# Nanobody variants against a heavy metal transport/detoxification protein

Target, a heavy metal transport/detoxification protein from Planctomycetia: MSLLSRRSLLLAAAALTIAGLGSSVEARAESPAITYTTIQVKSMHCDACAKKIARKLYAIPGVVEVRADVPKNIAYVVPQKDKVLSPKQMWEAVEAAGFPVASLTGPTGTFQTKPR

Starting nanobody binder, numbered sequentially along the chain: QLQLVESGGGLVQAGGSLRLSCTASGFAYTMGWFRQGPGKEREFVASIFSLIGLTNYADSVKGRFTISRDNAKNTLYLQMNSLKSEDTAVYYCAANRDPRSLYFYDPSSYDYWGKGTRVTVSS

Predicted structure:
């Protein structure tokens, strides 16, 4: 066997999983769990519509970003780190802007009707 | 002021691959790639929301291009695979530092732009 095989084995053994545990959980790239909310709006046909919706969503404490895909009728809501936003509050915010919601998907589930 | 510097453009044969880089001088809430082909308007290619890593792609590049970000280096990447002649363009890195900006596919939503890097795909 070549020196490469034995050196590789020694390096792998020396890289104990202990050192990676804490770092892997906290320092790893993108989070595997969904932390943002996707809102499918029944009819968001214009930029002005999206702005009205965004204004209501930004009024919810803990909202950091609101983004819109107007052609697809989608709004994205990004919370402050470690904040779980209320699906009901977000649904009601879009309704308060004057727009019916088709569905809402976030870290607590997918809703086809207004959450409780 | 945020500064954006692209690199990695060049000449490549159809079916080949190329990786573009964009180094940013600071944080931006949204970063993206746009391109302008000969005689065409600047068009959306891909974007990434920095805080959550959510990516978006133009239909014409979905499945072939991958956008990614190295947060430690403030560097945006565009991995371009299965390149076609219609991918020939100047590719621009763009950034948005306004957390209230709504749109990721509209060039008018981006306040900071690189000077571009040319990609030429030969058949």
């Amino acid at each position: 066997m070549s020196l490469l095989s034995r050196r590789s084995l020694l390096l792998a053994a020396a890289a104990l999983t202990i050192a990676g545990l804490g770092s892997s959980v906290e320092a790893r790239a993108e989070s595997p769990a969904i932390t943002y909310t996707t809102i499918q709006v029944k009819s968001m046909h214009c930029d002005a519509c999206a702005k009205k919706i965004a204004r209501k969503l930004y009024a919810i404490p803990g909202v950091v970003e609101v983004r819109a895909d107007v052609p697809k009728n989608i709004a994205y809501v990004v919370p402050q780190k470690d904040k779980v936003l209320s699906p009901k509050q977000m649904w009601e915010a879009v309704e308060a802007a004057g727009f019916p919601v088709a569905s809402l998907t976030g870290p607590t589930g997918t809703f086809q009707t207004k959450p409780r | 002021q945020l500064q954006l510097v692209e690199s990695g453009g060049g000449l490549v044969q159809a079916g080949g691959s190329l990786r573009l880089s964009c180094t940013a001088s600071g944080f931006a809430y949204t970063m993206g790639w746009f391109r302008q082909g000969p005689g065409k308007e600047r068009e959306f290619v891909a974007s990434i929301f920095s805080l959550i890593g959510l990516t978006n792609y133009a239909d014409s590049v979905k499945g072939r291009f991958t956008i990614s970000r190295d947060n430690a280096k403030n560097t945006l990447y565009l991995q371009m695979n299965s390149l076609k002649s219609e991918d020939t363009a100047v590719y621009y890195c763009a950034a948005n530092r306004d957390p209230r900006s709504l749109y990721f596919y509209d060039p008018s939503s981006y306040d900071y732009w690189g000077k571009g890097t040319r990609v030429t795909v030969s058949s």

All structures and binding outcomes described here were computed predictions, not measurements.

## 1. Y29→Q, L54→M and D98→W

The predicted effect of binder mutations Y29→Q, L54→M and D98→W was strongly unfavorable for binding. In the starting design, which remained the reference, Y29 lay against target E65, L54 rested on target Y36 and Y76, and D98 grazed target R67. The variant could not be placed reliably on the target, so its contacts offered no explanation.

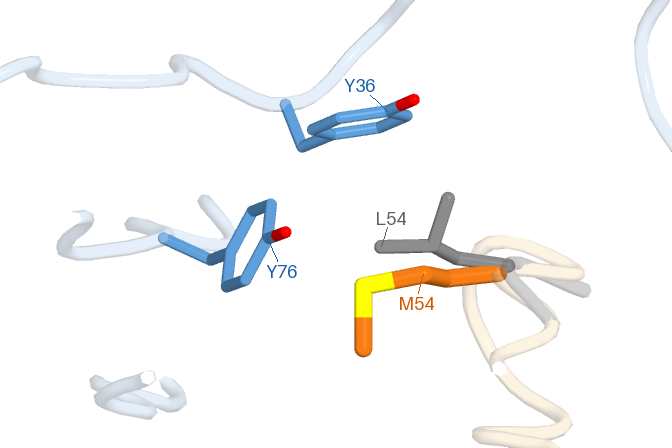
L54→M near target Y36 and Y76, with the variant overlaid on the earlier pose (old side chain gray, new orange, target residues blue). Here and below, any dashes link polar atoms that lie close in one sampled model; the text follows the consensus of the predictions, so the two can differ.

## 2. I52→V

I52→V rendered the binder far more potent in predicted binding. Both side chains packed against target Y36 and V78. Elsewhere, binder L51 reached target V78, binder N56 hydrogen-bonded to target Y76, and binder D59 formed a salt bridge with target K72. Valine, one carbon smaller, may have let the surrounding surfaces settle together. This variant became the reference.

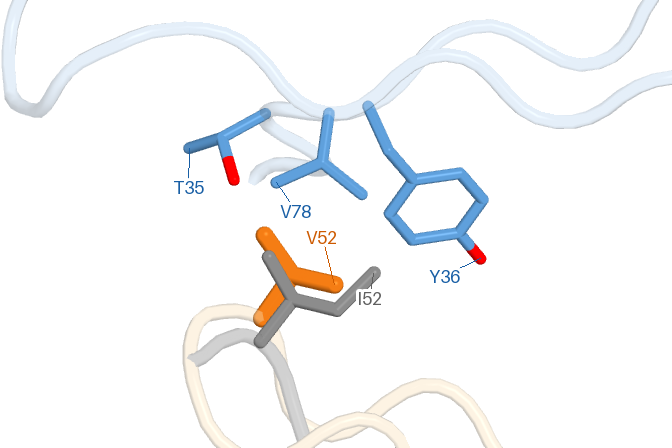
I52→V beside target T35, Y36 and V78.

## 3. V52→I, Y103→N and Y105→A

Once V52→I, Y103→N and Y105→A were introduced, the binder was predicted to bind far more loosely. Binder Y103 had contacted target D47, A50, A68 and V70, while binder Y105 had engaged target D69, V70 and P71. Neither replacement kept a stable contact, and the binder adopted a different pose, with its I52 against target R67, Y76 and V78. Losing both rings plausibly mattered, but their contribution was not isolated.

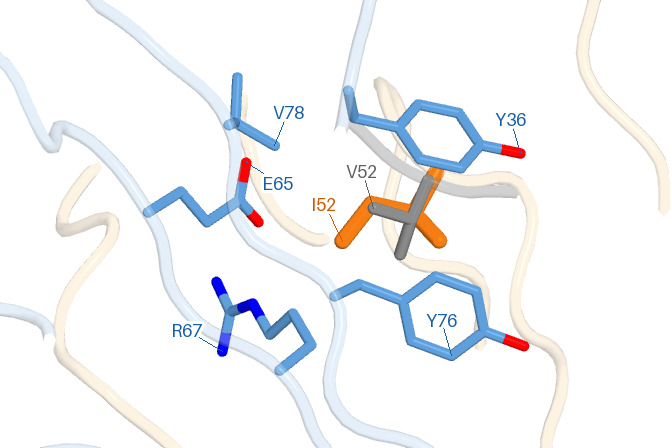
V52→I with target Y36, E65, R67, Y76 and V78, the old binder overlaid on the new pose.

## 4. Y103→L

For Y103→L, predicted binding improved relative to the reference. The tyrosine had hydrogen-bonded to the backbone of target D47 and packed against target D47, A50, A68 and V70, whereas leucine retained only the packing against D47. These reduced contacts did not explain the gain, although a new backbone hydrogen bond from binder P99 to target R67 may have contributed. L103 was carried forward alongside V52.

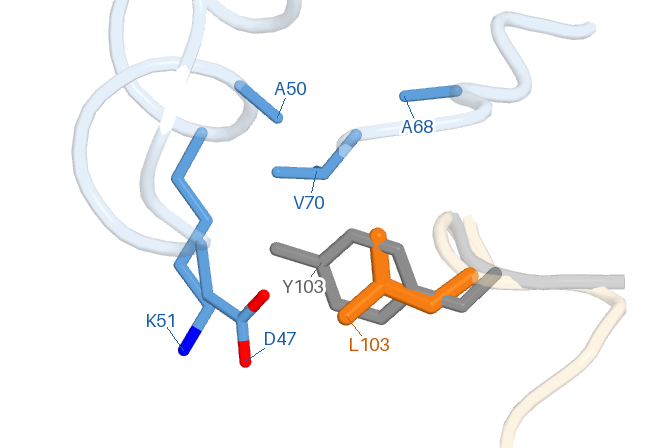
Y103→L among target D47, A50, K51, A68 and V70.

## 5. Y29→F, S101→I and L102→V

Carrying Y29→F, S101→I and L102→V, the binder was expected to bind much less readily. F29 still met target E65, and I101 preserved the backbone hydrogen bond to target R67. Binder L102 had nestled among target A50, K51, A54, V66, R67 and A68, between a helix and a strand. The shorter valine kept the backbone bond to A68 but no longer reached A50, K51 or V66, a plausible though unisolated cause. Binder F104 also left target Y76.

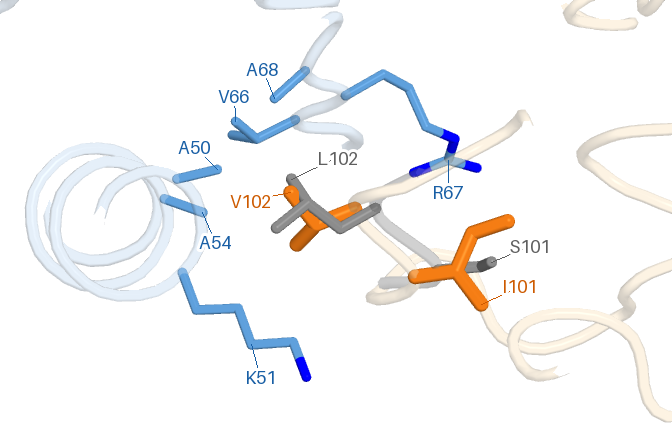
L102→V and S101→I with target A50, K51, A54, V66, R67 and A68.

## 6. F49→Q

The modelled complex with the F49→Q variant was less tight than the reference. Phenylalanine had lain against target R67 and Y76; glutamine hydrogen-bonded to target E65 and touched target R67 and V78. Binder Y29, L51 and P99 lost their respective contacts with target E65, V78 and Y58. The new polar bond apparently did not compensate for the ring's packing and these other losses.

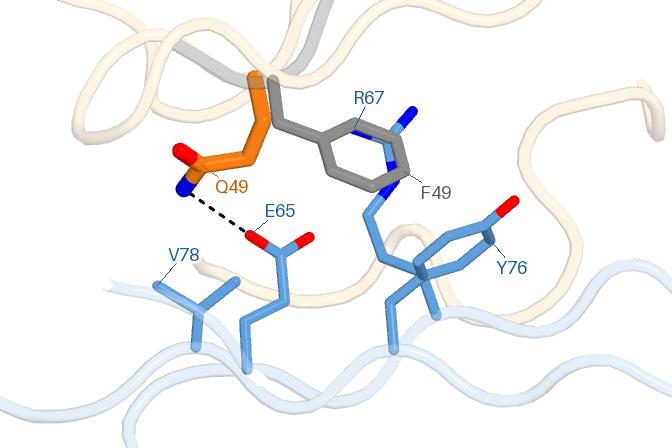
F49→Q beside target E65, R67, Y76 and V78.

## 7. V52→I, R100→N and Y105→N

The computed effect of V52→I, R100→N and Y105→N was highly unfavorable for binding. I52 added contact with target I34, but the short asparagines only skimmed the surfaces their predecessors had covered: target Y58 for R100, and target D69 and P71 for Y105. Binder N56 also lost its hydrogen bond to target Y76. Isoleucine had already fared far worse than valine at position 52, so the asparagines could not be assigned the whole loss.

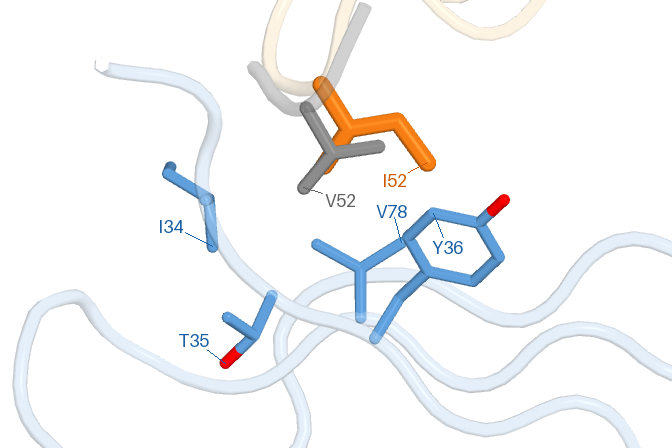
V52→I beside target I34, T35, Y36 and V78.

## 8. P99→L

P99→L made the binder far less potent in modelled binding. The proline backbone had hydrogen-bonded to target Y58 and R67, whereas leucine leaned on target V64 in a shifted pose. Binder F49 moved off target Y76 and onto E65 and V78, and binder Y29 and L51 lost contacts. Proline restricts backbone rotation and may have held the loop in a shape suited to those hydrogen bonds.

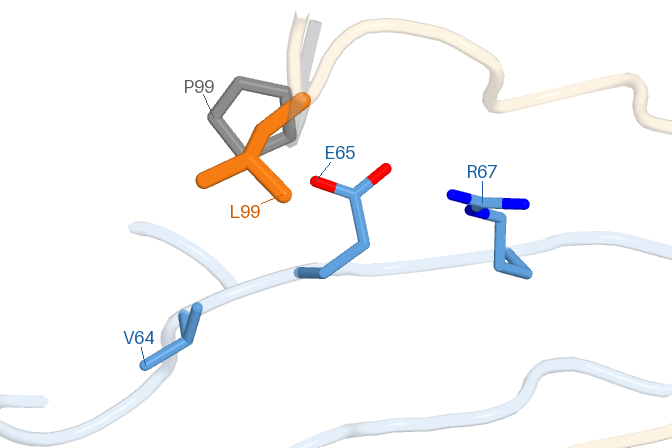
P99→L near target V64, E65 and R67.

## 9. L102→P

With L102→P in place, the binder was predicted to hold the target far more loosely. Proline retained a backbone hydrogen bond with target A68 but lost leucine's packing against target A50, V66 and A68. Binder N56 and F104 both disengaged from target Y76. New contacts with target E65 and I34 apparently could not offset a poorly filled pocket.

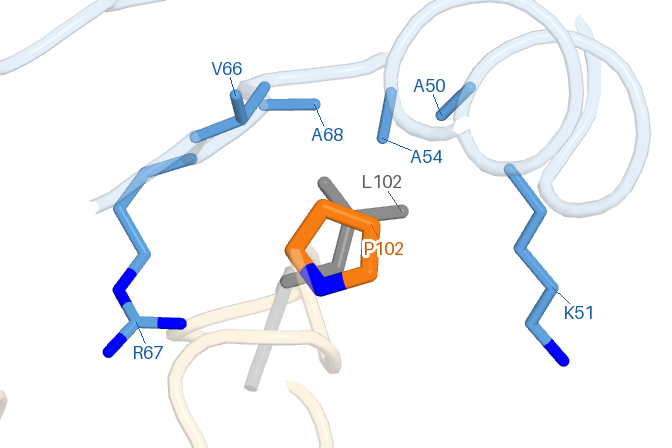
L102→P among target A50, K51, A54, V66, R67 and A68.

## 10. L54→I

For L54→I, computed binding deteriorated relative to the reference. Both isomers contacted target Y36 and Y76, but binder L51 and V52 lost target V78, and binder Y29 lost target E65. Other contacts appeared, including a hydrogen bond from binder S50 to target E65. Branching closer to the backbone may have disturbed the fit of neighboring residues.

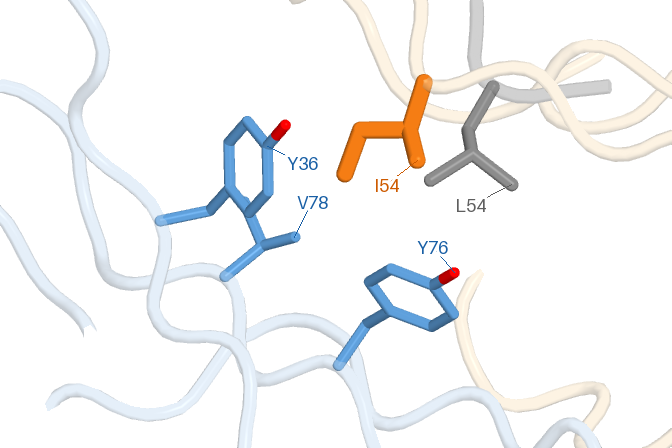
L54→I beside target Y36, Y76 and V78.

## 11. Y105→D

Bearing Y105→D, the binder was expected to engage the target far less readily. The tyrosine had covered target D69 and P71 and hydrogen-bonded to the backbone of target V70. No dependable pose emerged for the variant. Loss of the ring and repulsion from target D69 were therefore chemically reasonable explanations, but no modelled contact confirmed them.

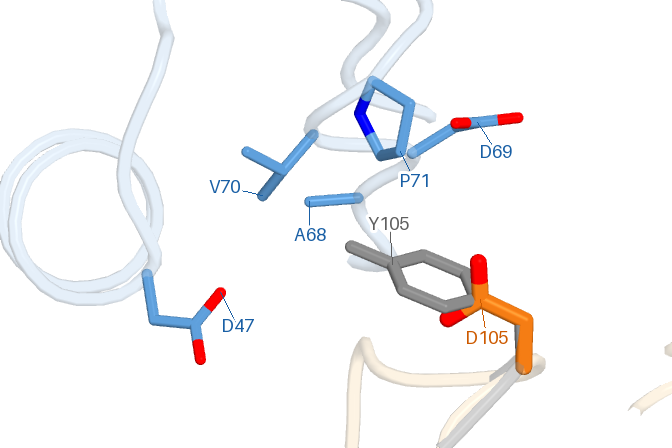
Y105→D overlaid on the earlier pose, with target D47, A68, D69, V70 and P71.

## 12. D98→N, R100→S and L102→I

The variant combining D98→N, R100→S and L102→I was predicted to bind about as tightly as the reference, which was retained. I102 reproduced leucine's contacts, including target A50 and V66, and N98 remained at the fringe of target R67. S100 largely withdrew from target Y58. Binder T30 gained a hydrogen bond to target E65, while binder N56 and S101 lost theirs to target Y76 and R67. The pocket seemed to tolerate isoleucine, although opposing effects could have cancelled.

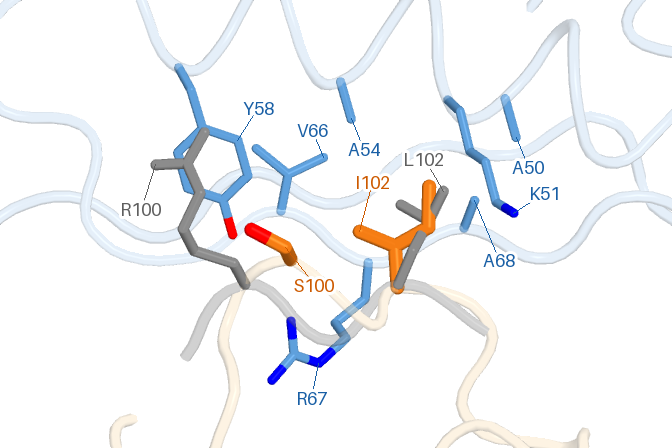
L102→I and R100→S with target A50, K51, A54, Y58, V66, R67 and A68.

## 13. Y105→A

The predicted effect of Y105→A alone was strongly unfavorable for binding. Alanine made no persistent contact, giving up the packing against target D69 and P71 and the hydrogen bond to target V70. Binder Y29, L51 and V52 also lost contacts, although binder F104 gained target R67. Since no charge was introduced, the result suggested that the tyrosine itself anchored the interface.

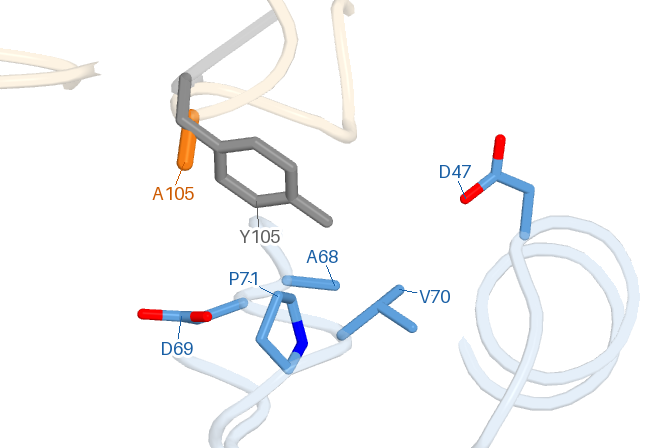
Y105→A near target D47, A68, D69, V70 and P71.

## 14. L51→R, L103→F and S108→K

Together, L51→R, L103→F and S108→K rendered the binder more potent in predicted binding. R51 exchanged packing against target V78 for a salt bridge with target E65 and a hydrogen bond to the backbone of target P79. Where L103 had touched only target D47, F103 also reached target A50, K51, A68 and V70. Position 108 had no lasting contact before or after. Charge pairing and broader packing were both plausible contributors, and all three mutations entered the reference.

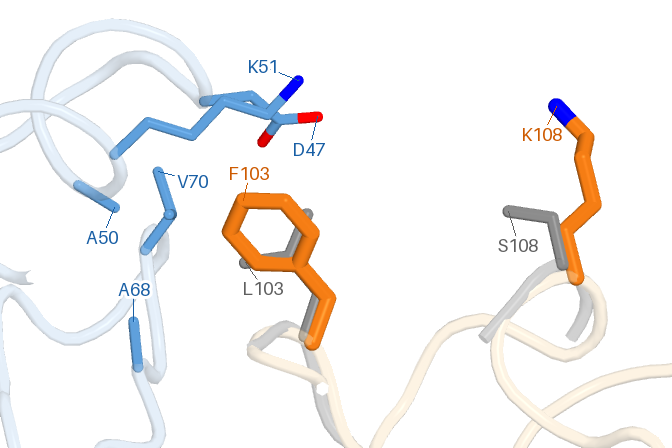
L103→F and S108→K with target D47, A50, K51, A68 and V70.

## 15. L102→F

Once L102→F was introduced, modelled binding became much looser. Phenylalanine kept the backbone hydrogen bond with target A68 and contact with target K51 and A54, but lost packing against target A50, V66, R67 and A68. The rigid ring was probably too bulky to sit where leucine had, suggesting that shape mattered as well as hydrophobicity.

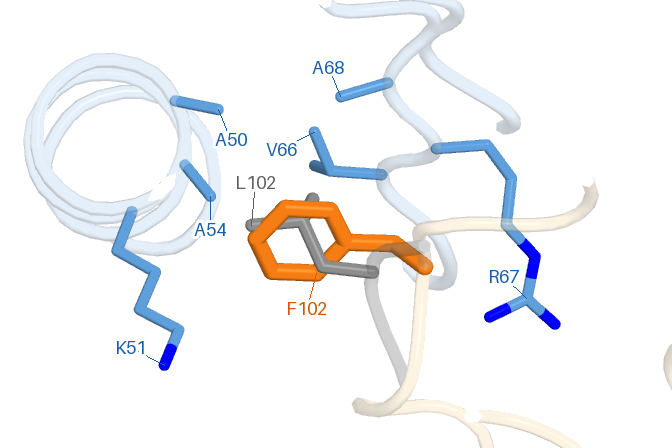
L102→F among target A50, K51, A54, V66, R67 and A68.

## 16. R100→K

For R100→K, predicted binding declined relative to the reference. Both positively charged side chains rested against target Y58, so the contacts did not explain the difference. Arginine's flat guanidinium group may have suited the aromatic ring better, although serine had been tolerated here alongside other mutations in variant 12.

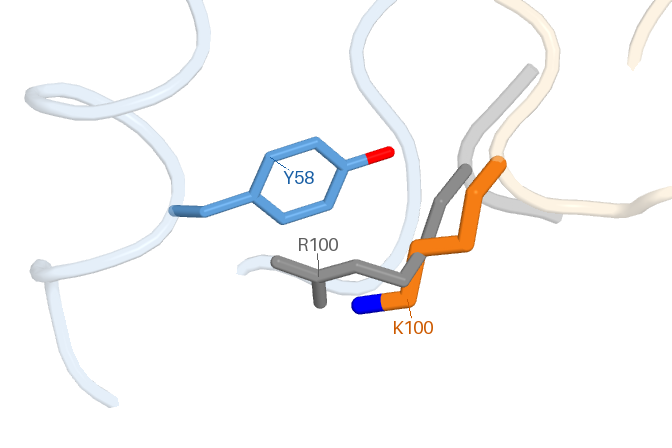
R100→K beside target Y58.

## 17. V52→G, L54→R and Y105→R

With V52→G, L54→R and Y105→R, the binder was expected to bind far less readily. Glycine gave up valine's packing against target Y36 and V78, while R54 kept target Y36 and Y76 and added a hydrogen bond to the latter. R105 formed a salt bridge with target D69, but lost target V70 and P71 and approached the positive target K72. Binder R51 also lost its salt bridge with target E65. The new polar contacts apparently fell short of these costs, and no single mutation could be held responsible.

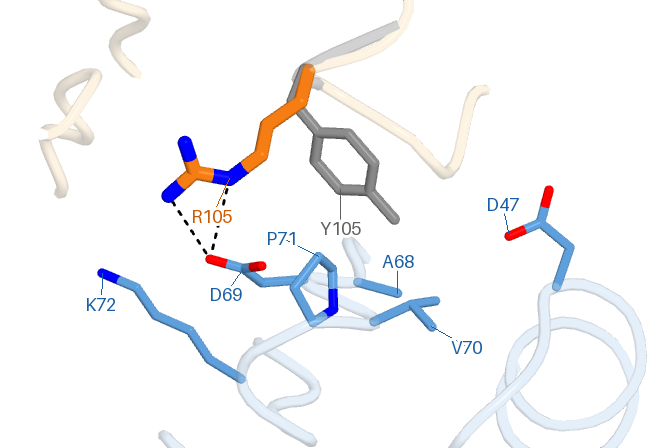
Y105→R near target D47, A68, D69, V70, P71 and K72.

## Final design and predicted preferences

Variant 14 ranked best overall, with far better predicted binding than the start. It carried L51→R, I52→V, Y103→F (by way of leucine) and S108→K.

Final sequence: QLQLVESGGGLVQAGGSLRLSCTASGFAYTMGWFRQGPGKEREFVASIFSRVGLTNYADSVKGRFTISRDNAKNTLYLQMNSLKSEDTAVYYCAANRDPRSLFFYDPKSYDYWGKGTRVTVSS

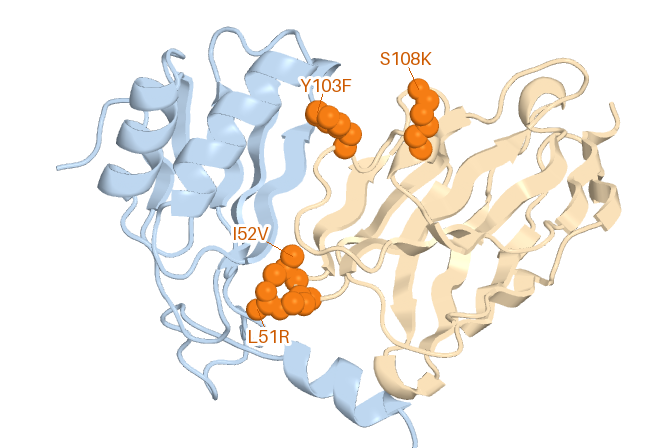
The final complex, with the target pale blue, the binder pale orange and side chains differing from the start as orange spheres.

The predictions favored an interface anchored by binder residues 99–105. Proline was preferred at 99, where the backbone bonded to target Y58 and R67, and arginine outperformed lysine at 100. Position 102 called for an aliphatic side chain able to reach target A50 and V66: leucine, or possibly isoleucine. At 103, leucine surpassed tyrosine, and phenylalanine belonged to the best combination. Position 105 favored tyrosine against target D69, V70 and P71, and every variant replacing it ranked far worse.

A second binder patch favored phenylalanine at 49 against target R67 and Y76, compact valine at 52 against target Y36 and V78, and leucine at 54 against target Y36 and Y76. Arginine at 51 paired with target E65, although its benefit was not isolated.

The predictions argued against proline or phenylalanine at binder position 102, against isoleucine at 52 or 54 despite its similarity to the preferred residues, and against trading the rings at 49 and 105 for polar or charged side chains, even where these formed a new hydrogen bond or salt bridge.